# Fitting an antibody to a replication factor C domain-containing protein

How can an antibody grip a surface where greasy side chains sit among charges and exposed backbone? It must cover the nonpolar groups while giving partners to the polar groups it buries. Here that surface belongs to a replication factor C C-terminal domain-containing protein from flowering plants (Mesangiospermae), possibly a single domain of it.

Target sequence: MSNRVLYICKEEGIHLDAEGLSTLSTISQGDLRRAITYLQSAARLFGSSISSKDLISVSGIVPAEVVEALLKACKSGNFDLANKEVNNFIAEGYPVSQMLTQLFEAIVEEKDISDEQKARISKKLGEADKCLVDGADEYLQLLAVVSNTIQALCNMPEGFA

Starting antibody Fv: VH: EVQLVESGGGLVQPGGSLRLSCAASGFTFSDYGMTWVRQAPGKGLEWVSYILRNGGSTYYADSVKGRFTISRDNSKNTLYLQMNSLRAEDTAVYYCARDARSFSGIGFDVWGQGTLVTVSS VL: DIQMTQSPSSLSASVGDRVTITCQASQDIIKQLNWYQQKPGKAPKLLIYDASNLYTGVPSRFSGSGSGTDFTFTISSLQPEDIATYYCQQGTLRSITFGQGTKVEIK

The predicted pose of the binder on its target:
Amino acid sequence: MSNRVLYICKEEGIHLDAEGLSTLSTISQGDLRRAITYLQSAARLFGSSISSKDLISVSGIVPAEVVEALLKACKSGNFDLANKEVNNFIAEGYPVSQMLTQLFEAIVEEKDISDEQKARISKKLGEADKCLVDGADEYLQLLAVVSNTIQALCNMPEGFA
Amino acid sequence: EVQLVESGGGLVQPGGSLRLSCAASGFTFSDYGMTWVRQAPGKGLEWVSYILRNGGSTYYADSVKGRFTISRDNSKNTLYLQMNSLRAEDTAVYYCARDARSFSGIGFDVWGQGTLVTVSS
Amino acid sequence: DIQMTQSPSSLSASVGDRVTITCQASQDIIKQLNWYQQKPGKAPKLLIYDASNLYTGVPSRFSGSGSGTDFTFTISSLQPEDIATYYCQQGTLRSITFGQGTKVEIK
């Protein structure tokens, strides 16, 4: 894959560093056709010098391991660990709205999460999504969702911090 | 017929808020990046904001960053612009436009008719 | 930001004249430049994309050329309905900018 991607970059005048190449491999999941599509889309939108962040933007995908790490932290009940995962997520430049979608999908598929817990989390996700549309801070909204998710999974009554 | 129709413009006081909508029809809305472009009375065109086709990433001109939020609902074929902390210099006709995917760079092949926003005491 | 400078800012010409408008980018934009027409009270309309490609349904009297930093837009034989302001535009999501416009009038 890497040799074919580097050949295409040379033919198209695209500048892609090693970090960008690693990101492209990750978001494409080893599929060369998908990698070329992301590369071409990023080049059109961002120009010939393409960063790792640019590739993440055109993919619209949060990697499964990033979603799983945040979910695992939420299930542990450890807010410090979850906060660390949120900080890492924000630093990598992934879209918060996509994380909210993928986190919810992962929670729905969990067999050890009750329908009441899922409903509580879904309510907060809907509120956060509306706030993001209204211009709210992405970091604070993701933290609010994560805090709510921990409380729901630990069966804490609403209104406790 | 490919069509974009803006709504939500009006008179608002400085510091106020307004939400613009752009209804799309005649094409697969979710396949296209979308933009807002504004034009102050008697002035040229100024790009405001852009949103990717999947809604995952948003981009803003420096003049509106932190005050305006672009969003989309692909299930309703609608583009939005939430404008907060409005200033007199935000007074303009606001156009929504579609980014043509087949060009080598960003270019706007379909435009709405515009909606006027007036920010005045 | 990449600045786009159009020349002239306005012009008057007779029906049938050849009209030329230039657009200069502050940096190399390859051929990623588009031309729009805007009539008073109307939305802009795309005429030329990627410097030289005629958009569908646009009359053949309109053309564009150039690459790098210097671009030219031409109306081969000016018609009364071509009275408008013309804008060049370039962009990636790092910077999307329009020229300041060229107002074209009939003498």

Every structure and outcome here comes from computation, and none from an assay. Numbering runs sequentially along each chain, with antibody residues marked VH or VL. Each mutant is built on and compared with the reference, the best design so far.

## VH p.Tyr59Trp/p.Ser104Arg

VH Tyr59 in CDR-H2 packs against target Phe46, and VH Ser104 in CDR-H3 grazes target Arg44. Is this mutant predicted to bind more or less avidly than the reference?

Less avidly, and it has no reliable pose. Tryptophan may be too bulky, or the new arginine may repel target Arg44.

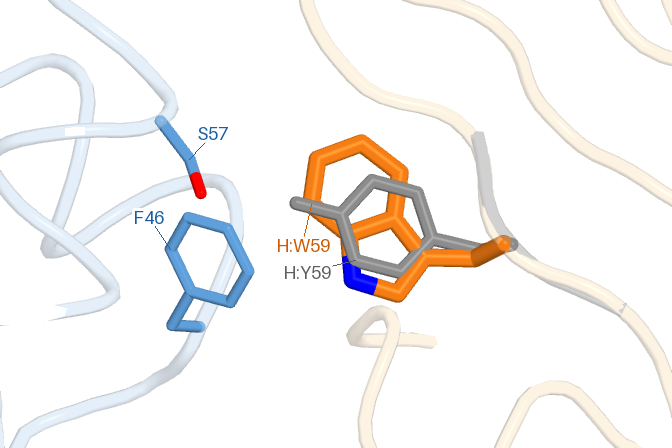
VH p.Tyr59Trp near target Phe46 and Ser57, with the old side chain gray, the new one orange and target residues blue. The close-ups each come from a single predicted structure, whose polar contacts are dashed; a bond that most other predictions lack is treated as absent in the text.

## VH p.Gly55Ala/p.Arg101Gln

VH Gly55 in CDR-H2 has no steady contact, while VH Arg101 in CDR-H3 brushes target Arg44. Is the modelled binding stronger or weaker?

Stronger, so this becomes the reference. VH Ala55 packs against target Glu92, and their backbones hydrogen-bond. VH Gln101 still only brushes target Arg44, to which VH Ala100 loses a backbone hydrogen bond. The new contact or the removal of a like charge could explain the gain.

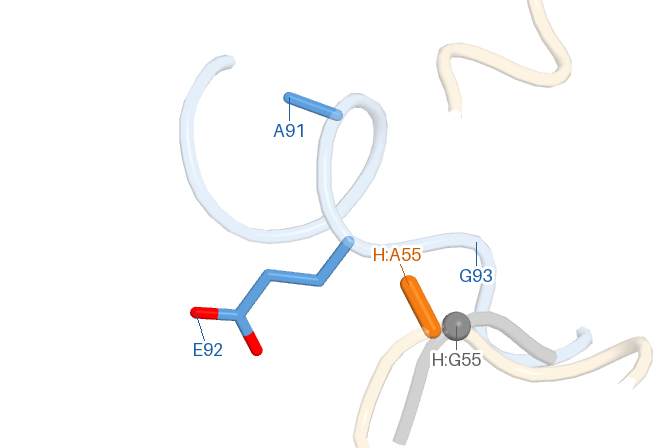
VH p.Gly55Ala near target Ala91, Glu92 and Gly93.

## VH p.Gln101Val/VL p.Leu93Arg/p.Arg94Thr

VH Gln101 skims target Arg44. In CDR-L3, VL Leu93 covers target Leu45 and Phe46 and bonds backbone to backbone with Leu45. VL Arg94 packs against target Phe46, hydrogen-bonds to the Phe46 and Ser49 backbones, and forms a salt bridge with Asp54. Is predicted binding lost?

Yes, it declines sharply, and no dependable pose emerges. Putting a charge on the nonpolar patch while removing the salt bridge is probably costly.

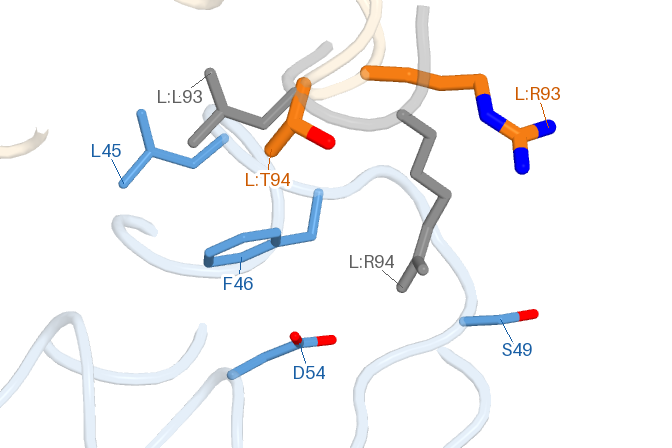
VL p.Leu93Arg/p.Arg94Thr near target Leu45, Phe46, Ser49 and Asp54.

## VH p.Gln101Tyr/VL p.Arg94Lys

VH Gln101 lies at the edge of target Arg44, and VL Arg94 links target Phe46, Ser49 and Asp54. Is this mutant worth pursuing for binding?

No, it is predicted to bind worse. The pose shifts, and VH Tyr101 remains peripheral. VL Lys94 keeps the packing on target Phe46 and the bond to Ser49, but loses the Phe46 hydrogen bond and Asp54 salt bridge. Charge alone seems insufficient: arginine's branched tip can serve more partners at once.

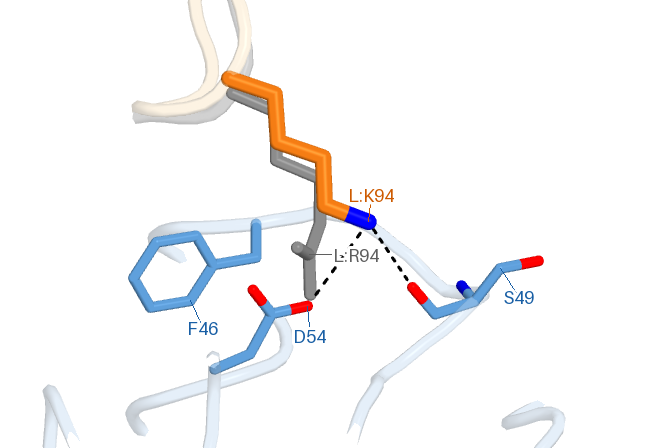
VL p.Arg94Lys near target Phe46, Ser49 and Asp54.

## VH p.Gln101Val/VL p.Thr92Tyr/p.Arg94Asn

Besides VH Gln101 near target Arg44 and VL Arg94 with its Asp54 salt bridge, this replaces VL Thr92, which rests on target Leu45 and Phe46. Should we expect more or less avid binding?

Much less avid, with the pose unresolved. Asparagine is short and neutral, so it probably cannot replace arginine, and tyrosine may crowd the patch.

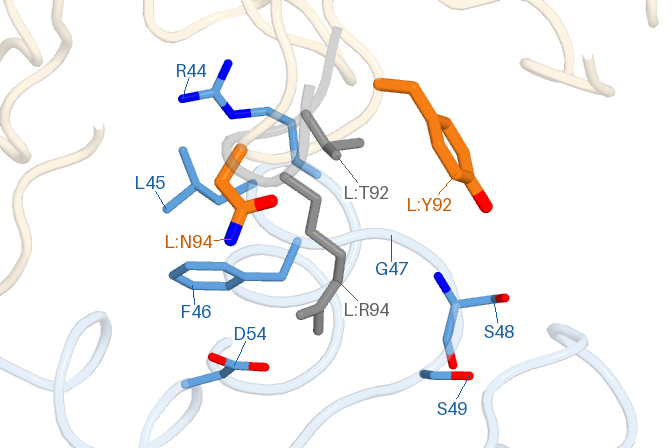
VL p.Thr92Tyr/p.Arg94Asn near target Leu45, Phe46 and Asp54.

## VH p.Gln101Pro/p.Ile106Leu/VL p.Leu93Thr

In CDR-H3, VH Gln101 grazes target Arg44 and VH Ile106 packs against Leu45. VL Leu93 covers target Leu45 and Phe46. Does the prediction describe a stronger or a weaker binder?

A far weaker one, without a trustworthy pose. Proline may distort the loop, while the other changes may loosen the fit around target Leu45.

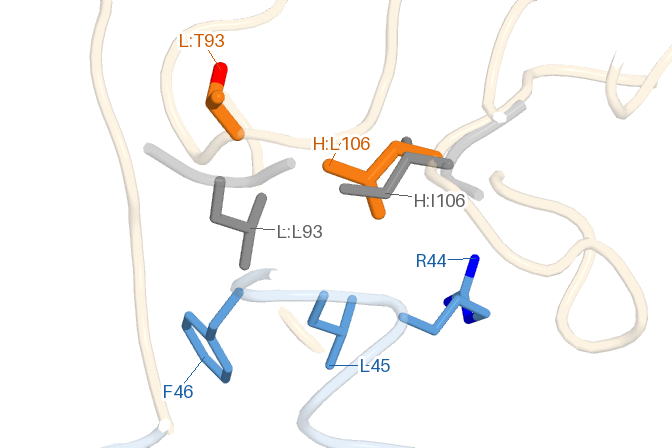
VL p.Leu93Thr/VH p.Ile106Leu near target Arg44, Leu45 and Phe46.

## VH p.Leu52Phe/p.Ala55Tyr

In CDR-H2, VH Leu52 touches target Leu45 and Ser57, and VH Ala55 sits against Glu92. Is computed binding lost with aromatic rings here?

Yes, it falls steeply, and the antibody finds no settled position. One or both rings may exceed the available space.

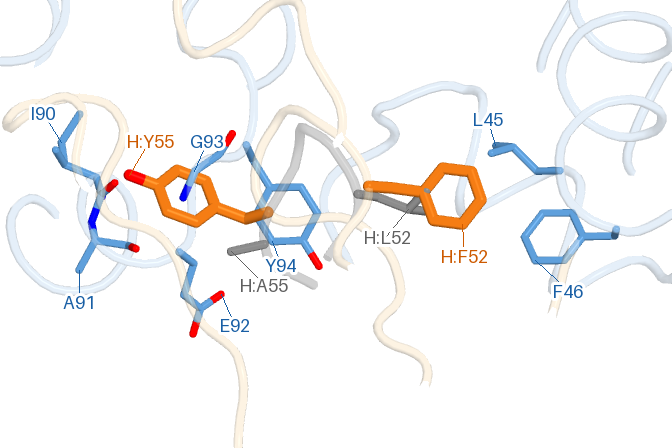
VH p.Leu52Phe/p.Ala55Tyr near target Leu45, Phe46 and Glu92.

## VH p.Ser57Tyr/p.Thr58Ala

In the reference's CDR-H2, VH Ser57 only grazes the target's own Ser57, and VH Thr58 has no lasting contact. Is this pair worth pursuing?

Yes, it is predicted to bind far better and becomes the reference. In a shifted pose, VH Tyr57 packs against target Ser57, Gly60, Ile61, Tyr94 and Pro95, and hydrogen-bonds to the Ile61 backbone. VH Ala58 bonds backbone to backbone with target Gly93, and VH Tyr59 gains a hydrogen bond to target Ser57. Tyrosine plausibly suits this spot because it offers both a broad ring and a polar tip.

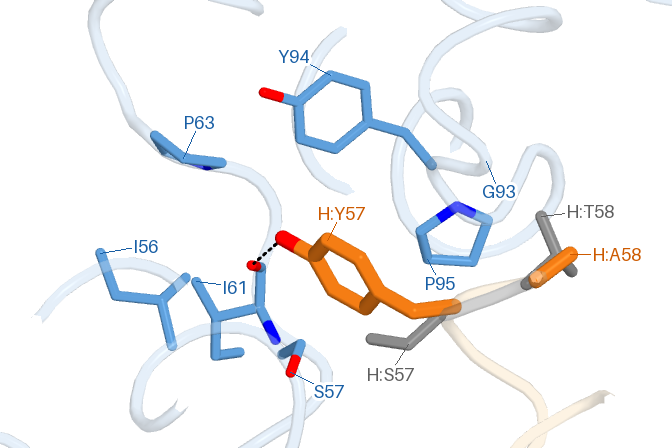
VH p.Ser57Tyr/p.Thr58Ala near target Ile61, Gly93, Tyr94 and Pro95.

## VH p.Gly56Asp/p.Tyr57Thr

VH Gly56 in CDR-H2 skims target Gly93 and Pro95, while VH Tyr57 lies between target Ile61 and Pro95. Is the modelled binding more or less avid?

Far less avid, with no credible pose. Threonine probably cannot fill the ring's space, and aspartate may strain a turn suited to glycine.

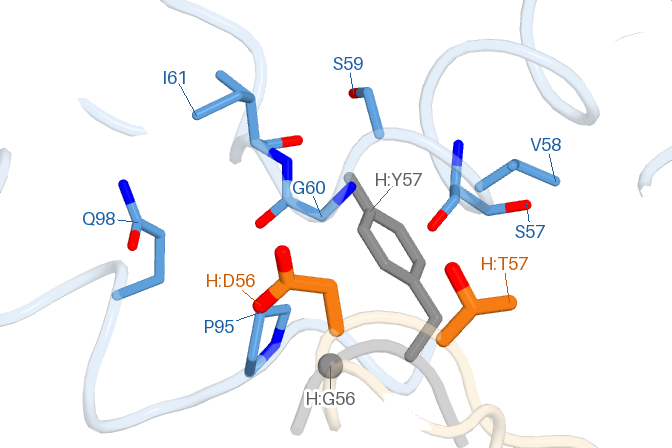
VH p.Gly56Asp/p.Tyr57Thr near target Gly60, Ile61 and Pro95.

## VH p.Tyr32His/p.Tyr59Phe/p.Phe103Glu

VH Tyr32 in CDR-H1 makes no steady contact. VH Tyr59 packs against target Phe46 and hydrogen-bonds to Ser57, and VH Phe103 in CDR-H3 brushes target Arg44. Is the predicted binder stronger or weaker?

Stronger, and all three changes enter the reference. VH His32 stays out of contact, and VH Phe59 keeps the packing without the hydrogen bond. VH Glu103 only brushes target Arg44, but VH Gln101 now hydrogen-bonds to that arginine. A nearby negative charge may help, though no single change can take the credit.

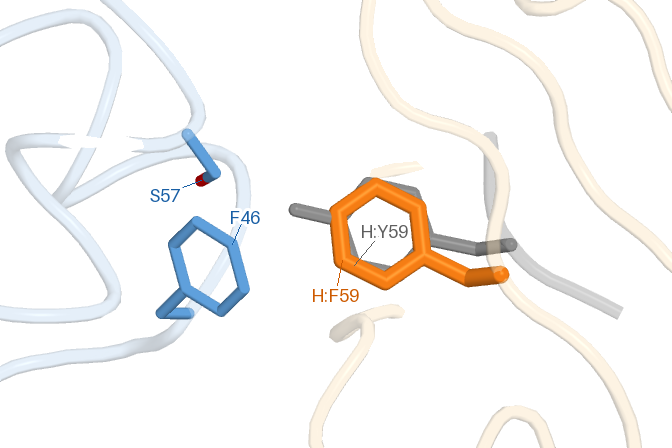
VH p.Tyr59Phe near target Phe46 and Ser57.

## VH p.Tyr57Ser/p.Ser102Pro/p.Ser104Val

VH Tyr57 spans target Ile56, Ser57, Gly60, Ile61, Tyr94 and Pro95. VH Ser102 and Ser104 in CDR-H3 graze target Arg44. Is binding lost in the prediction?

Yes, it drops greatly. VH Ser57 reaches only target Ser57, with packing and a hydrogen bond to its backbone, and VH Phe59 also settles against that residue. VH Pro102 and Val104 remain marginal, while VH Gln101 loses its bond to target Arg44. The missing ring is the likeliest cause.

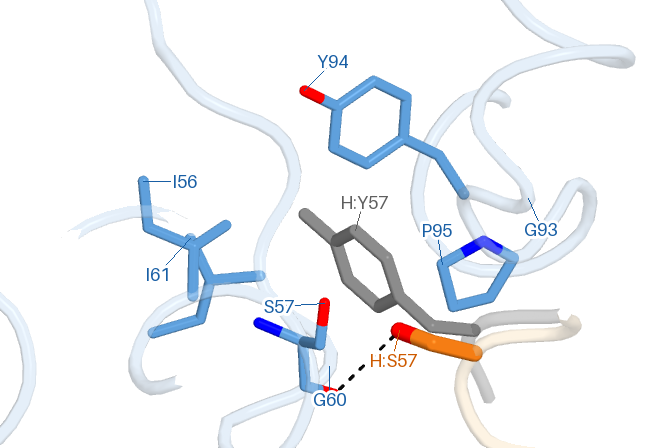
VH p.Tyr57Ser near target Ser57, Ile61, Tyr94 and Pro95.

## VH p.Asp99Pro/p.Ser102Tyr

In CDR-H3, VH Asp99 forms a salt bridge with target Arg44, which VH Ser102 just skims. Is this mutant worth pursuing?

No, its computed binding is far worse and its pose uncertain. Proline removes the counter-charge and may also bend the loop.

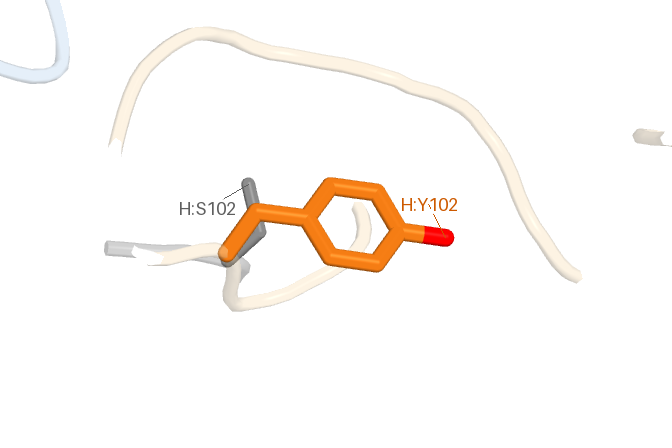
VH p.Ser102Tyr, with no target residue close enough to be drawn.

## VH p.Ala58His/p.Asp99Met

VH Ala58 nestles against target Gly93, their backbones bonded, and VH Asp99 pairs with target Arg44. Is binding expected to be more or less avid?

Much less avid, with no reliable placement. Methionine cannot form the salt bridge, and histidine may obstruct the close backbone approach.

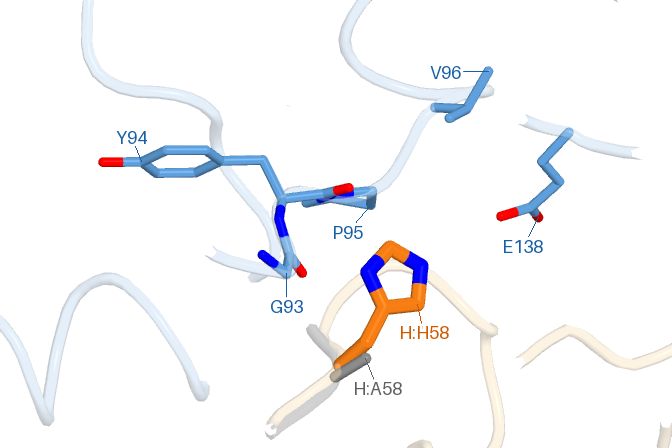
VH p.Ala58His near target Gly93, Tyr94 and Pro95.

## VH p.Ala55Ser/p.Asp99Glu/VL p.Leu93Ser

VH Ala55 now only brushes target Pro95. VH Asp99 holds target Arg44, and VL Leu93 covers target Leu45 and Phe46. Is the modelled binder stronger or weaker?

Far weaker, and its pose is unresolved. Serine likely leaves the nonpolar patch poorly covered. Glutamate keeps the charge with a longer reach, but its own effect cannot be separated.

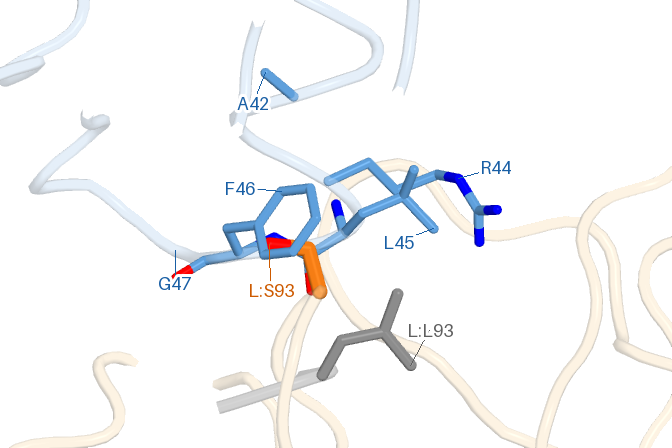
VL p.Leu93Ser near target Arg44, Leu45 and Phe46.

## VH p.Gly56Arg/VL p.Ile30Leu

VH Gly56 grazes target Gly93 and Pro95, and VL Ile30 in CDR-L1 grazes target Ser48. Is predicted binding lost?

Yes, it declines heavily, leaving no dependable pose. Such light contacts do not explain this, although the earlier aspartate mutant also suggests that VH position 56 needs glycine's small size or flexibility.

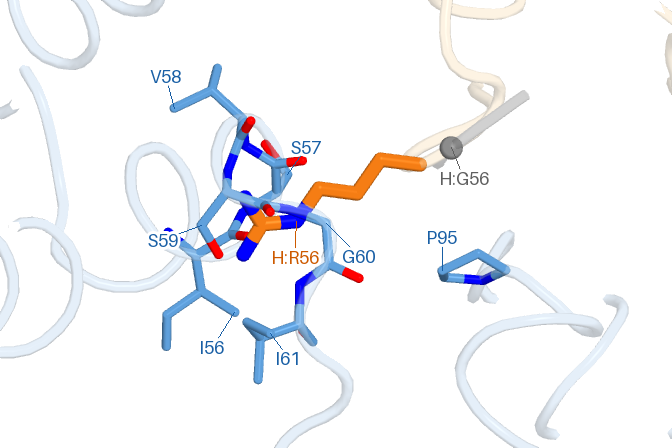
VH p.Gly56Arg near target Gly60, Ile61 and Pro95.

## VH p.Ser104Glu/p.Gly105Asp

In CDR-H3, VH Ser104 brushes target Arg44, and VH Gly105 makes a backbone hydrogen bond to it. Are acidic residues worth pursuing here?

No, this pair is predicted to bind far worse, with no convincing pose. Losing glycine may disrupt the backbone bond, or the added acids may repel nearby VH Asp99 and Glu103.

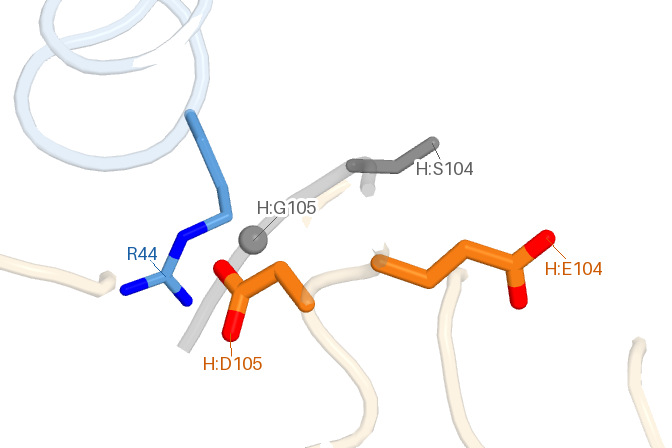
VH p.Ser104Glu/p.Gly105Asp near target Arg44.

## Which design comes out best?

It carries VH p.Tyr32His/p.Gly55Ala/p.Ser57Tyr/p.Thr58Ala/p.Tyr59Phe/p.Arg101Gln/p.Phe103Glu with VL unchanged, and is predicted to bind far better than the starting antibody.

Final sequence: VH: EVQLVESGGGLVQPGGSLRLSCAASGFTFSDHGMTWVRQAPGKGLEWVSYILRNAGYAFYADSVKGRFTISRDNSKNTLYLQMNSLRAEDTAVYYCARDAQSESGIGFDVWGQGTLVTVSS VL: DIQMTQSPSSLSASVGDRVTITCQASQDIIKQLNWYQQKPGKAPKLLIYDASNLYTGVPSRFSGSGSGTDFTFTISSLQPEDIATYYCQQGTLRSITFGQGTKVEIK

Its confidently modelled interface extends into the framework. VH Arg19 forms a salt bridge with target Asp137, VH Lys65 and Thr69 pack against target Ala91 and Ile90, and VH Asp73 and Lys76 hydrogen-bond to the backbones of target Gly135 and Asp134.

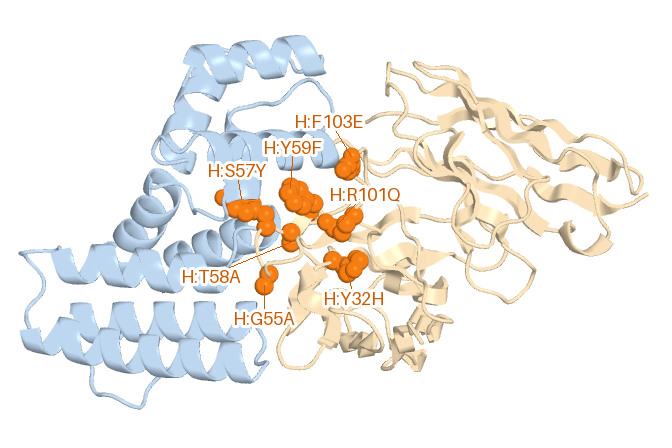
The final complex, with the target pale blue, the antibody pale orange and changed side chains as orange spheres.

## What does this target want from a binder?

The predictions favor snug, largely nonpolar cover for target Leu45 and Phe46, supplied by VL Thr92 and Leu93 with VH Tyr50, Leu52, Phe59 and Ile106. They favor partners for the flanking charges: VH Asp99, supported by VH Gln101 and Gly105, for target Arg44, and arginine at VL 94 for target Asp54. They also favor tyrosine at VH 57, against target Ile61, Tyr94 and Pro95, with small neighbors at VH 55, 56 and 58.

They disfavor shrinking VH Tyr57, making VL Leu93 polar, disturbing either of the two CDR salt bridges, adding bulk at VH 52, 55, 58 or 59, and replacing VH Gly56 or Gly105. Because every mutant combines changes, these preferences for individual positions remain inferences.